Designing a minibinder for a DUF1667 protein

A tyrosine, flanked by a proline and a methionine, stands on a loop of the DUF1667 domain-containing protein from Thomasclavelia ramosa. It marks a site that also takes in a threonine-rich strand and a helix bearing both hydrophobic and positively charged side chains. The design facing this target is an 85-residue minibinder. All structures and binding effects described here come from computation rather than experiment.

Target sequence: MNDMEVIKLTCINCPLGCALEVRYIDEEYVVTGNRCIRGKKYALAEISNPTRILTTTIRVKNSPYMLSVKSNGGIAKDKIFECIQILKEIEVQAPISMNEIIVANILDSGIDIVATKSIGGDELYG

Starting binder: SEEIVFAPPEPAEEVEPGNENIERFVRRMLRANGLSPDAKVTVTRVSENEYHVEVRIPRGIFDVFIDLEDGRVVFFVVFYDPRPR

The two are predicted to dock like this:
């Protein structure tokens, strides 16, 4: 066995967080430590295209309330920090409907940031 | 839904700086979302007013970024893609 780089991951499908190891051997990725097929699939996906669901809040103009939002799909892990920096600077104006797109196709990801709650205009200027 | 969402506290939530205070705040949020008993929480202060909190639960890993401005919290939650059951 070659003394190649070992990538260590914790499987999120196991209650105790199975320790997974991934090695690149003979032009193939080899996964060990998994106790089920889902752990192997998880490790391979995490190596090739790690994605994350982003949830956060957005400032609302003239409101003591924040708007809860989420991504409507997995955002590439290496773009998450940039997404956060963009969202920190955004301010929206009521009214906002649940599922309304707040940011379309963020960072050319094909993923939208959508509202997970409604905020009515009459509640903000009362 | 099986989707886990960290709902922020009401506006004007105040948290004093410090890893212990940040951990207490995050654990309160976890309890509000039904996640507290099994969470492993690791707080790292990345700058004077910025924290990274890693939260490990059986179904996912969250990276929570917390900025304190005048003792107030702005945060983002990122969670690991949980594989379907």
């Amino acid at each position: 066995m070659n003394d190649m780089e070992v990538i260590k991951l914790t499987c999120i499908n196991c209650p105790l967080g199975c320790a997974l190891e991934v090695r690149y051997i003979d032009e193939e990725y080899v996964v060990t430590g998994n106790r089920c097929i889902r752990g192997k699939k998880y490790a391979l996906a995490e190596i090739s295209n790690p994605t994350r669901i982003l949830t956060t809040t957005i400032r609302v103009k003239n409101s003591p309330y924040m708007l809860s939002v989420k991504s409507n799909g997995g955002i590439a892990k290496d773009k998450i920090f940039e997404c956060i920096q963009i969202l920190k600077e955004i301010e929206v104006q009521a009214p906002i409907s649940m599922n309304e797109i707040i940011v379309a196709n963020i960072l050319d990801s094909g993923i939208d940031i959508v509202a997970t709650k409604s905020i009515g205009g009459d509640e903000l200027y009362g | 839904s099986e989707e886990i969402v960290f709902a922020p506290p009401e506006p004007a939530e105040e948290v004093e700086p410090g890893n212990e205070n940040i951990e207490r705040f995050v654990r309160r949020m976890l309890r509000a979302n039904g996640l507290s008993p099994d969470a492993k929480v690791t707080v790292t202060r990345v700058s004077e007013n910025e924290y990274h909190v890693e939260v490990r639960i059986p179904r996912g890993i969250f990276d929570v970024f917390i900025d304190l401005e005048d003792g107030r919290v702005v945060f983002f939650v990122v969670f690991y893609d949980p594989r379907p059951r």

Each trial makes one or more mutations in the working design, the best binder so far, and is judged against it.

Trial 1. Q: On the binder's fourth strand, Phe79 grazes target Arg52 and Ile53, and Tyr80 rests against target Ile12. What do F79R and Y80F do together?
A: Predicted binding is weaker, and the pair is dropped. The variant has no reliable modelled pose, so its contacts cannot be read. An arginine near target Arg52 might be repelled, but the effects of the two mutations cannot be separated.

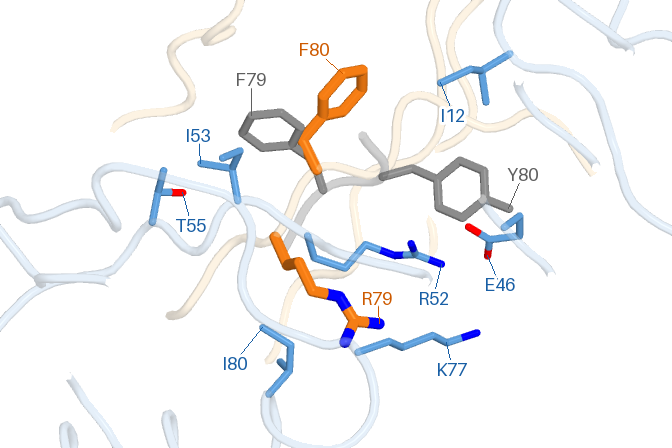
F79R and Y80F laid onto the earlier pose near target Ile12, Arg52 and Ile53, with old side chains gray, new ones orange and target residues blue. Dashes in these pictures mark polar contacts in a single prediction; some don't hold up in repeat predictions, and the text doesn't count them.

Trial 2. Q: Binder Arg59 lies in a loop and has no lasting contact with the target. What follows from R59N?
A: Predicted binding is about the same, so arginine stays. The asparagine settles against target Thr10, a contact apparently too modest to matter.

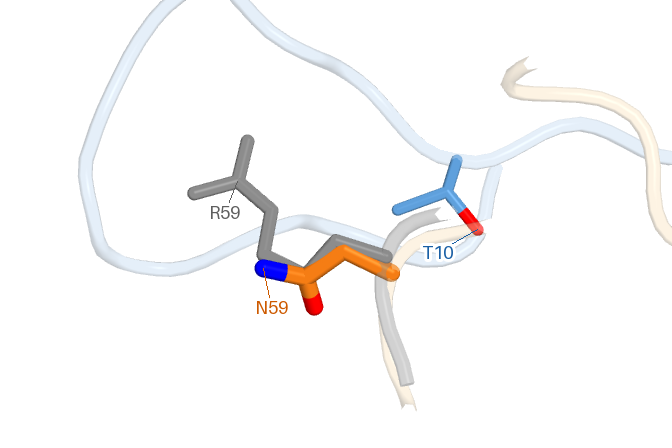
R59N beside target Thr10, with the old binder laid onto the new pose.

Trial 3. Q: Y80I replaces the binder ring that lies against target Ile12 with a branched aliphatic side chain. How does the design fare?
A: The modelled interface holds level, and the mutation is not kept. Ile80 still meets target Ile12 and adds a backbone hydrogen bond to target Arg52. This contact seems not to require an aromatic ring.

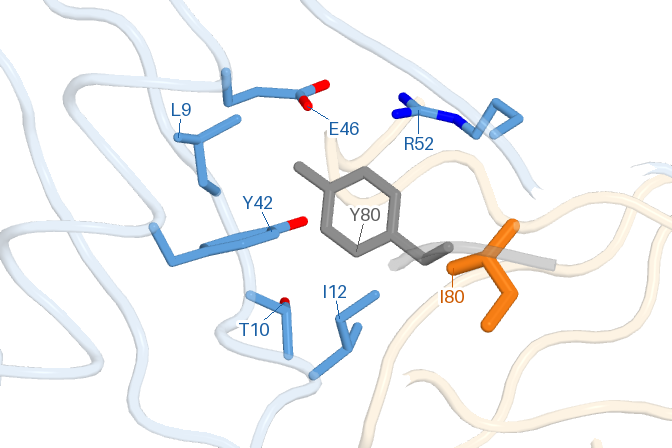
Y80I among target residues including Ile12, Tyr42 and Arg52.

Trial 4. Q: Pro11, in the binder's N-terminal loop, leans on target Tyr65. What happens with P11Q?
A: Predicted binding is far stronger, and this becomes the working design. Gln11 still lies against target Tyr65, but the pose shifts. Binder Pro8 now meets target Thr56, and new backbone-to-backbone hydrogen bonds join binder Glu10 to target Met66 and binder Tyr80 to target Ile53. Proline restricts backbone shape, so removing it probably lets the loop line up with the target's main chain.

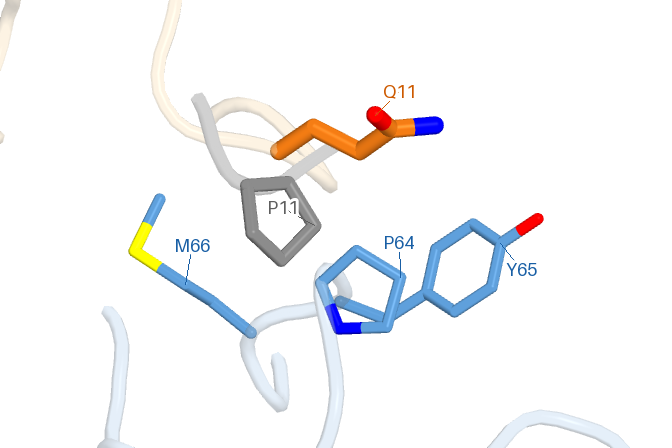
P11Q near target Pro64, Tyr65 and Met66, with the old binder laid onto the new pose.

Trial 5. Q: Near the start of the same binder loop, Glu3 forms a salt bridge with target Lys70. What is the effect of E3S?
A: The modelled interface deteriorates, so glutamate remains. Ser3 finds no regular partner, and binder Tyr80 loses its packing against target Ile53. Removing a negative charge near the lysine is a plausible cause.

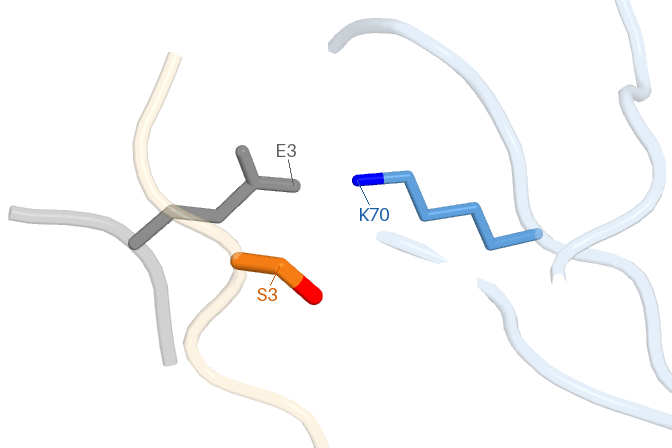
E3S and target Lys70, with the old binder laid onto the new pose.

Trial 6. Q: Binder Phe79 now sits among target Arg52, Leu54, Ile80 and Ile84. What comes of adding a hydroxyl with F79Y?
A: The modelled interface improves, and the mutation is carried forward. Tyr79 keeps the first three of those neighbours as the pose shifts again. Binder Pro9 reaches target Met66, binder Phe75 reaches target Leu87, and binder Glu50 forms a salt bridge with target Lys88. In exchange, binder Phe6 and Tyr80 lose backbone hydrogen bonds to target Thr55 and Ile53, and binder Val77 leaves target Leu54. A ring with a polar tip may suit this partly charged, partly hydrophobic spot, though the gain could also lie in the resettled pose.

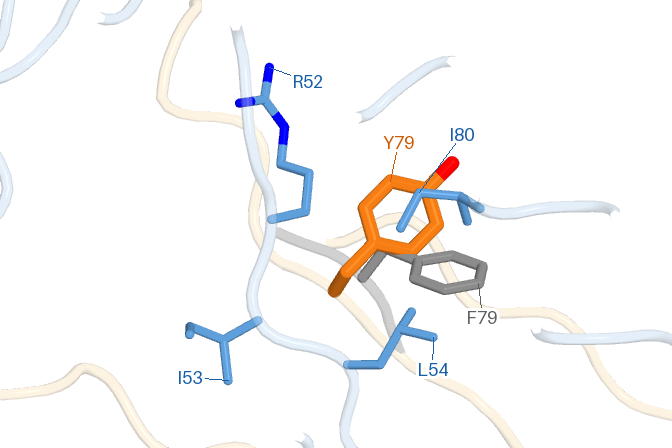
F79Y among target Arg52, Ile53, Leu54 and Ile80, with the old binder laid onto the new pose.

Trial 7. Q: In the binder's terminal loops, Glu2 brushes target Ile12 and Pro15, while Pro82 touches target Tyr42 and shares a backbone hydrogen bond with target Thr10. What do E2L and P82Q bring?
A: Predicted binding is far weaker, and both are discarded. Leu2 has no stable contact, and Gln82 lies against target Ile53 instead of the proline's partners. Binder Tyr80 loses target Ile12, although binder Val77 regains target Leu54. The proline may have held the tail in a useful shape, but the charge lost at position 2 could also contribute.

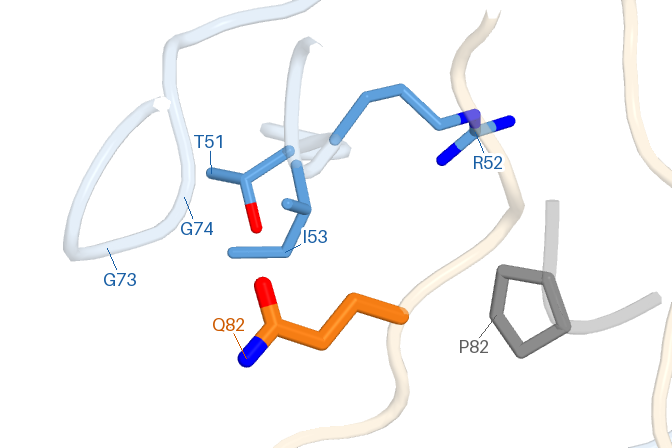
P82Q near target Thr51, Arg52 and Ile53, with the old binder laid onto the new pose.

Trial 8. Q: E3D shortens the binder acid that pairs with target Lys70. Does predicted binding change?
A: It stays much the same, and Glu3 is retained. Asp3 makes no persistent contact, so the salt bridge itself looks dispensable. Since serine does worse, a negative charge in this area may be what counts, though the two trials start from different working designs.

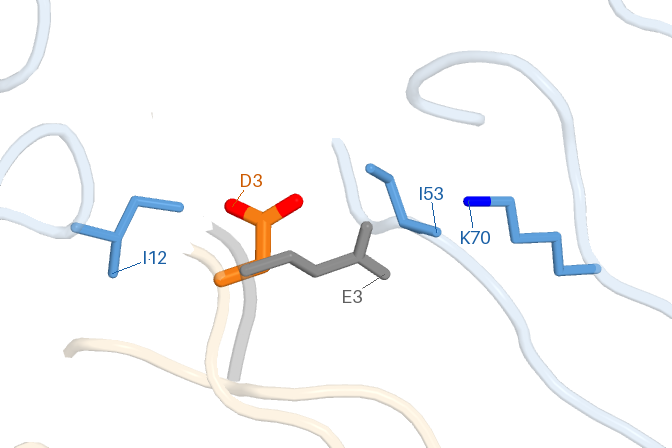
E3D with target Ile12, Ile53 and Lys70.

Trial 9. Q: Binder Arg59 now touches target Thr10 and makes a backbone hydrogen bond to it. What does R59W do?
A: The modelled interface is no better or worse, and the working design stands. Tryptophan reproduces both contacts, which suggests they depend little on the kind of side chain.

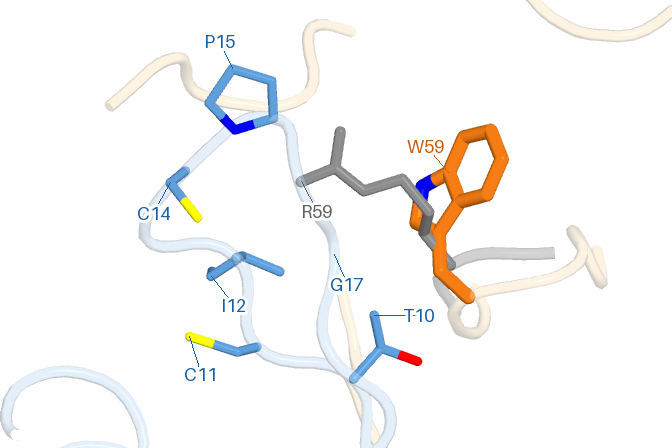
R59W near target Thr10, Ile12 and Pro15.

Trial 10. Q: Binder Ala7, in the N-terminal loop, has no regular partner, while Val77 on the fourth strand presses against target Thr56 and Ile84. How do A7E and V77A fare?
A: Predicted binding is stronger, and both join the working design. Glu7 only skims target Ser68 and Lys117, and Ala77 keeps both of the valine's partners. Binder Phe75 gains packing against target Thr56, as does binder Asp67 against target Lys88. Binder Phe76 loses a backbone hydrogen bond to target Thr56, and binder Tyr80 and Pro82 slip off target Ile12 and Tyr42. The smaller alanine may let the strand sit closer, and the glutamate may be drawn toward Lys117, but neither can be credited alone.

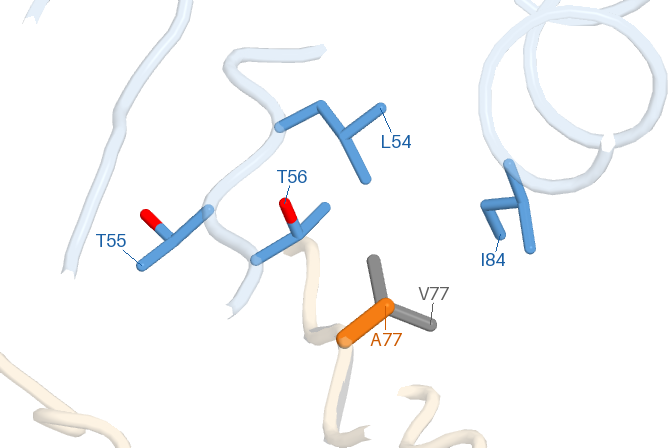
V77A facing target Leu54, Thr55, Thr56 and Ile84.

Trial 11. Q: The binder's C-terminal Arg85 lies close to another positive charge, target Lys77. What results from R85Q?
A: Predicted binding is essentially unchanged, so the mutation is left out. Gln85 removes the like-charge pairing and makes no firm contact of its own. A mobile chain end probably pays little for that repulsion.

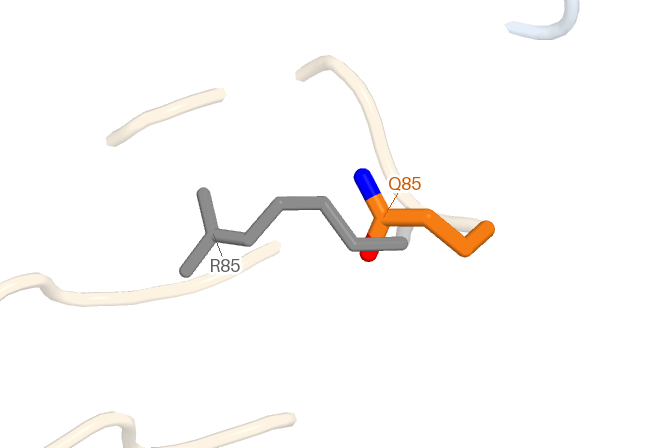
R85Q, with no target residue near enough to be drawn.

Trial 12. Q: Asp67, on the binder's third strand, lies against target Lys88 and forms a salt bridge with it. What about D67W?
A: The modelled interface comes out about even, and aspartate stays. Trp67 covers target Ile84 and Lys88, and binder Phe75 gains target Thr57. However, binder Glu50 also loses its salt bridge to that lysine, and binder Tyr79 leaves target Leu54. The added nonpolar contact may roughly repay those losses.

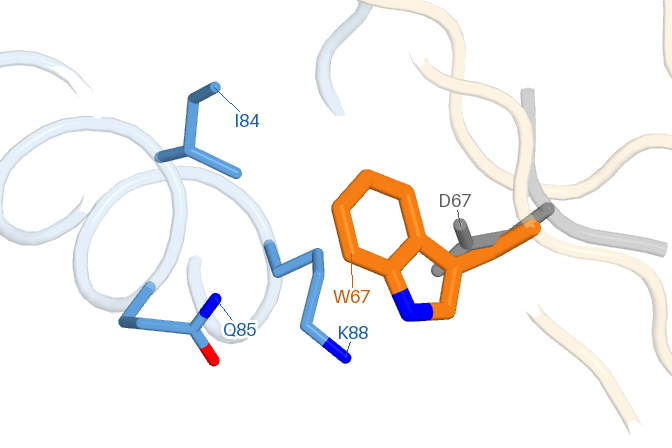
D67W beside target Ile84, Gln85 and Lys88.

Trial 13. Q: Binder Gln11 rests on target Pro64 and Tyr65. What does a ring do here, in Q11Y?
A: There is little change in predicted binding, and glutamine is kept. Tyr11 makes only glancing contact with target Pro64, Tyr65 and Met66. Binder Ala12 gains a main-chain hydrogen bond with target Pro64, and binder Arg59 meets target Thr10, perhaps offsetting the looser fit.

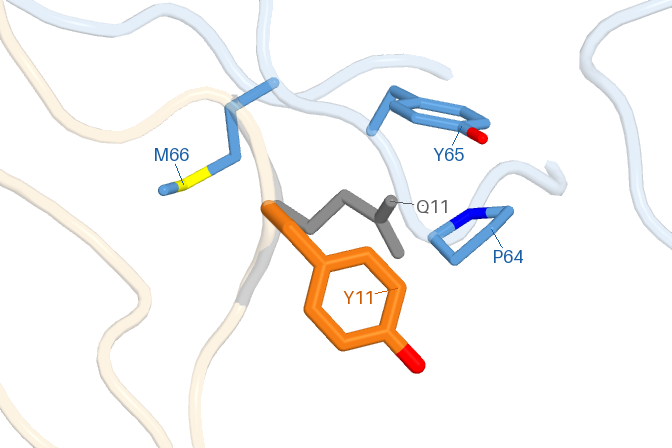
Q11Y alongside target Pro64, Tyr65 and Met66.

Trial 14. Q: Next along the binder loop, Ala12 just reaches target Pro64 and Met66. How does A12M turn out?
A: Predicted binding remains comparable, so alanine stays. Met12 lies against both residues and hydrogen-bonds through its backbone to that of Pro64. Binder Arg59 and Pro82 also engage target Thr10, and binder Tyr80 regains target Ile12. The contacts do not explain why no benefit follows.

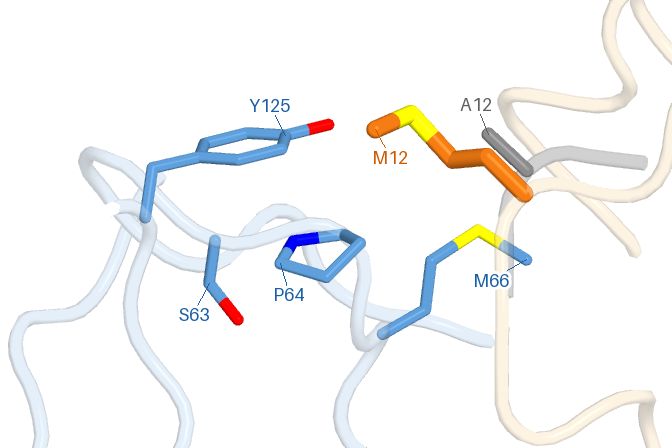
A12M with target Ser63, Pro64, Met66 and Tyr125.

Trial 15. Q: Val64, on the binder's third strand, has no sustained contact with the target. What is the result of V64I?
A: The modelled interface is about as good as before, and the mutation is passed over. Ile64 likewise stays clear of the target. Binder Pro9, Tyr80 and Pro82 pick up contacts with target Thr57, Ile12 and Thr10 respectively, apparently to little effect.

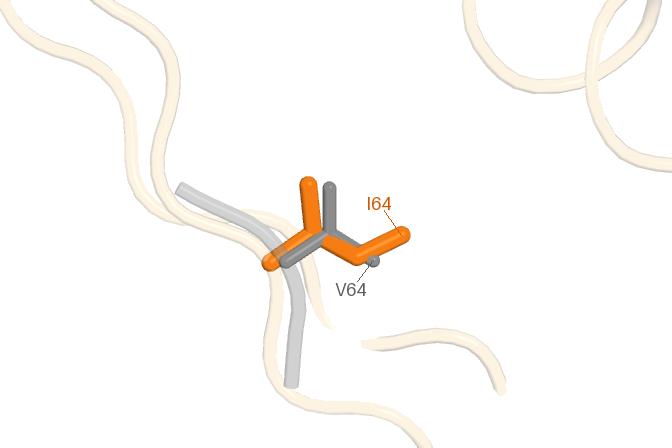
V64I, with no target residue within drawing distance.

Trial 16. Q: Phe6, in the binder's N-terminal loop, now has no consistent target partner. What does F6L change?
A: Predicted binding hardly moves, and phenylalanine remains. Leu6 is equally unengaged, which probably explains the tolerance. Binder Tyr79 loses its contact with target Leu54 at no evident cost.

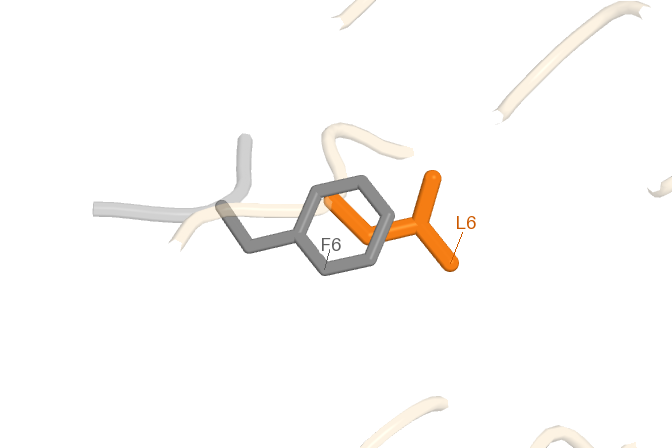
F6L, with no target residue close enough to show.

Trial 17. Q: Binder Glu2 also lacks a stable contact in the working design. What happens with E2P?
A: The modelled interface neither improves nor deteriorates, so Glu2 stays. Pro2 touches target Pro15, seemingly for little gain. Losing this charge is tolerated here, which hints, without proving it, that P82Q is the costlier mutation in trial 7.

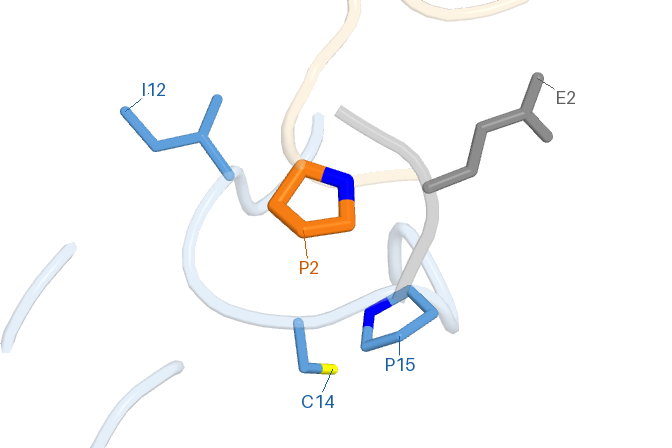
E2P near target Ile12, Cys14 and Pro15, with the old binder laid onto the new pose.

Trial 18. Q: Binder Ala12 lightly touches target Pro64 and Met66, and Phe76 on the fourth strand makes backbone hydrogen bonds with target Thr57. What do A12E and F76L do together?
A: Predicted binding is similar, and neither is adopted. Glu12 lies against target Met66, Leu76 preserves the bonds to Thr57, and binder Tyr80 regains target Ile12. Position 76 appears to work through its main chain, which leucine supplies equally well.

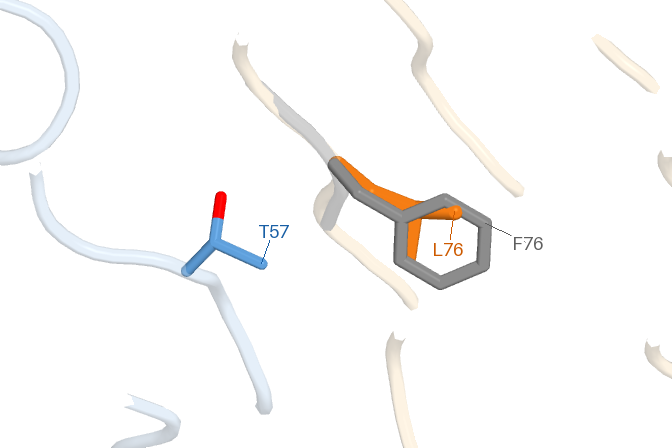
F76L next to target Thr57.

Trial 19. Q: Q11E puts a charge on the binder side chain that lies against target Pro64 and Tyr65. How does the design respond?
A: Predicted binding holds steady, and Gln11 is retained. Glu11 keeps the contact with Tyr65 but not with Pro64. With glutamine, tyrosine and glutamate performing alike, the gain in trial 4 most likely comes from removing proline.

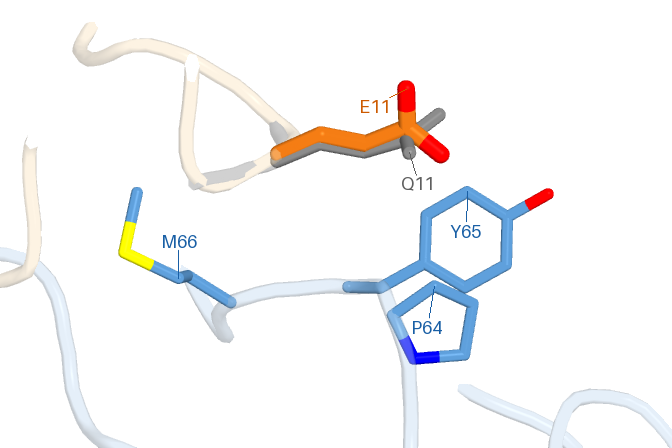
Q11E beside target Pro64, Tyr65 and Met66.

The best design overall is the one from trial 10, carrying A7E, P11Q, V77A and F79Y. Its predicted binding is far stronger than that of the starting binder, and its interface is modelled with confidence.

Final binder: SEEIVFEPPEQAEEVEPGNENIERFVRRMLRANGLSPDAKVTVTRVSENEYHVEVRIPRGIFDVFIDLEDGRVVFFAVYYDPRPR

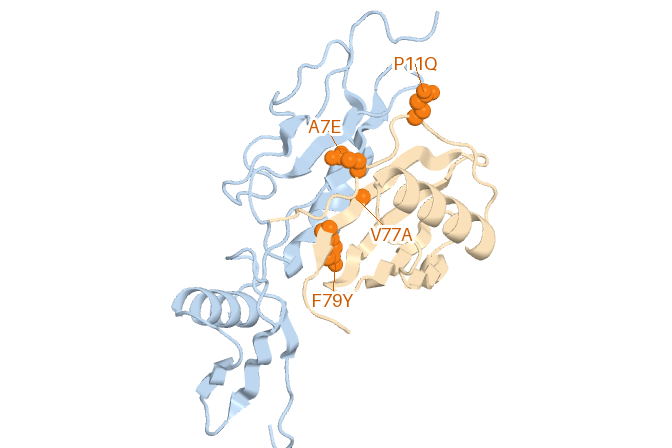
The whole final complex, with the target pale blue, the binder pale orange and the side chains that differ from the start as orange spheres.

What does this target want from a binder? The predictions favor a strand that pairs with the target's threonine-rich strand, with binder positions 76 and 78 bonding backbone to backbone with target Thr57 and Thr55. Nonpolar side chains, here binder Phe65, Phe75 and Ala77, cover the helix around target Ile84. Alanine at 77 is favored in company with Glu7, the only way it is tested. At binder position 79, tyrosine is preferred to phenylalanine against target Arg52, Leu54 and Ile80.

The predictions also favor an N-terminal loop that follows the target's Pro64 to Met66 stretch. Binder Pro8 and Pro9 supply packing, Glu10 bonds to the backbone of target Met66, and position 11 accepts varied side chains in place of proline. Binder acids complement the target's positive charges: Glu10 pairs with Lys117, Glu50 and Asp67 with Lys88, and Asp81 with Arg52 and Lys77, although tryptophan serves about as well at 67.

The choices to avoid, by these predictions, are proline at binder position 11, serine in place of the acid at 3, and the pairs F79R with Y80F and E2L with P82Q. Extra contacts at binder positions 2, 12 and 59 bring no predicted gain.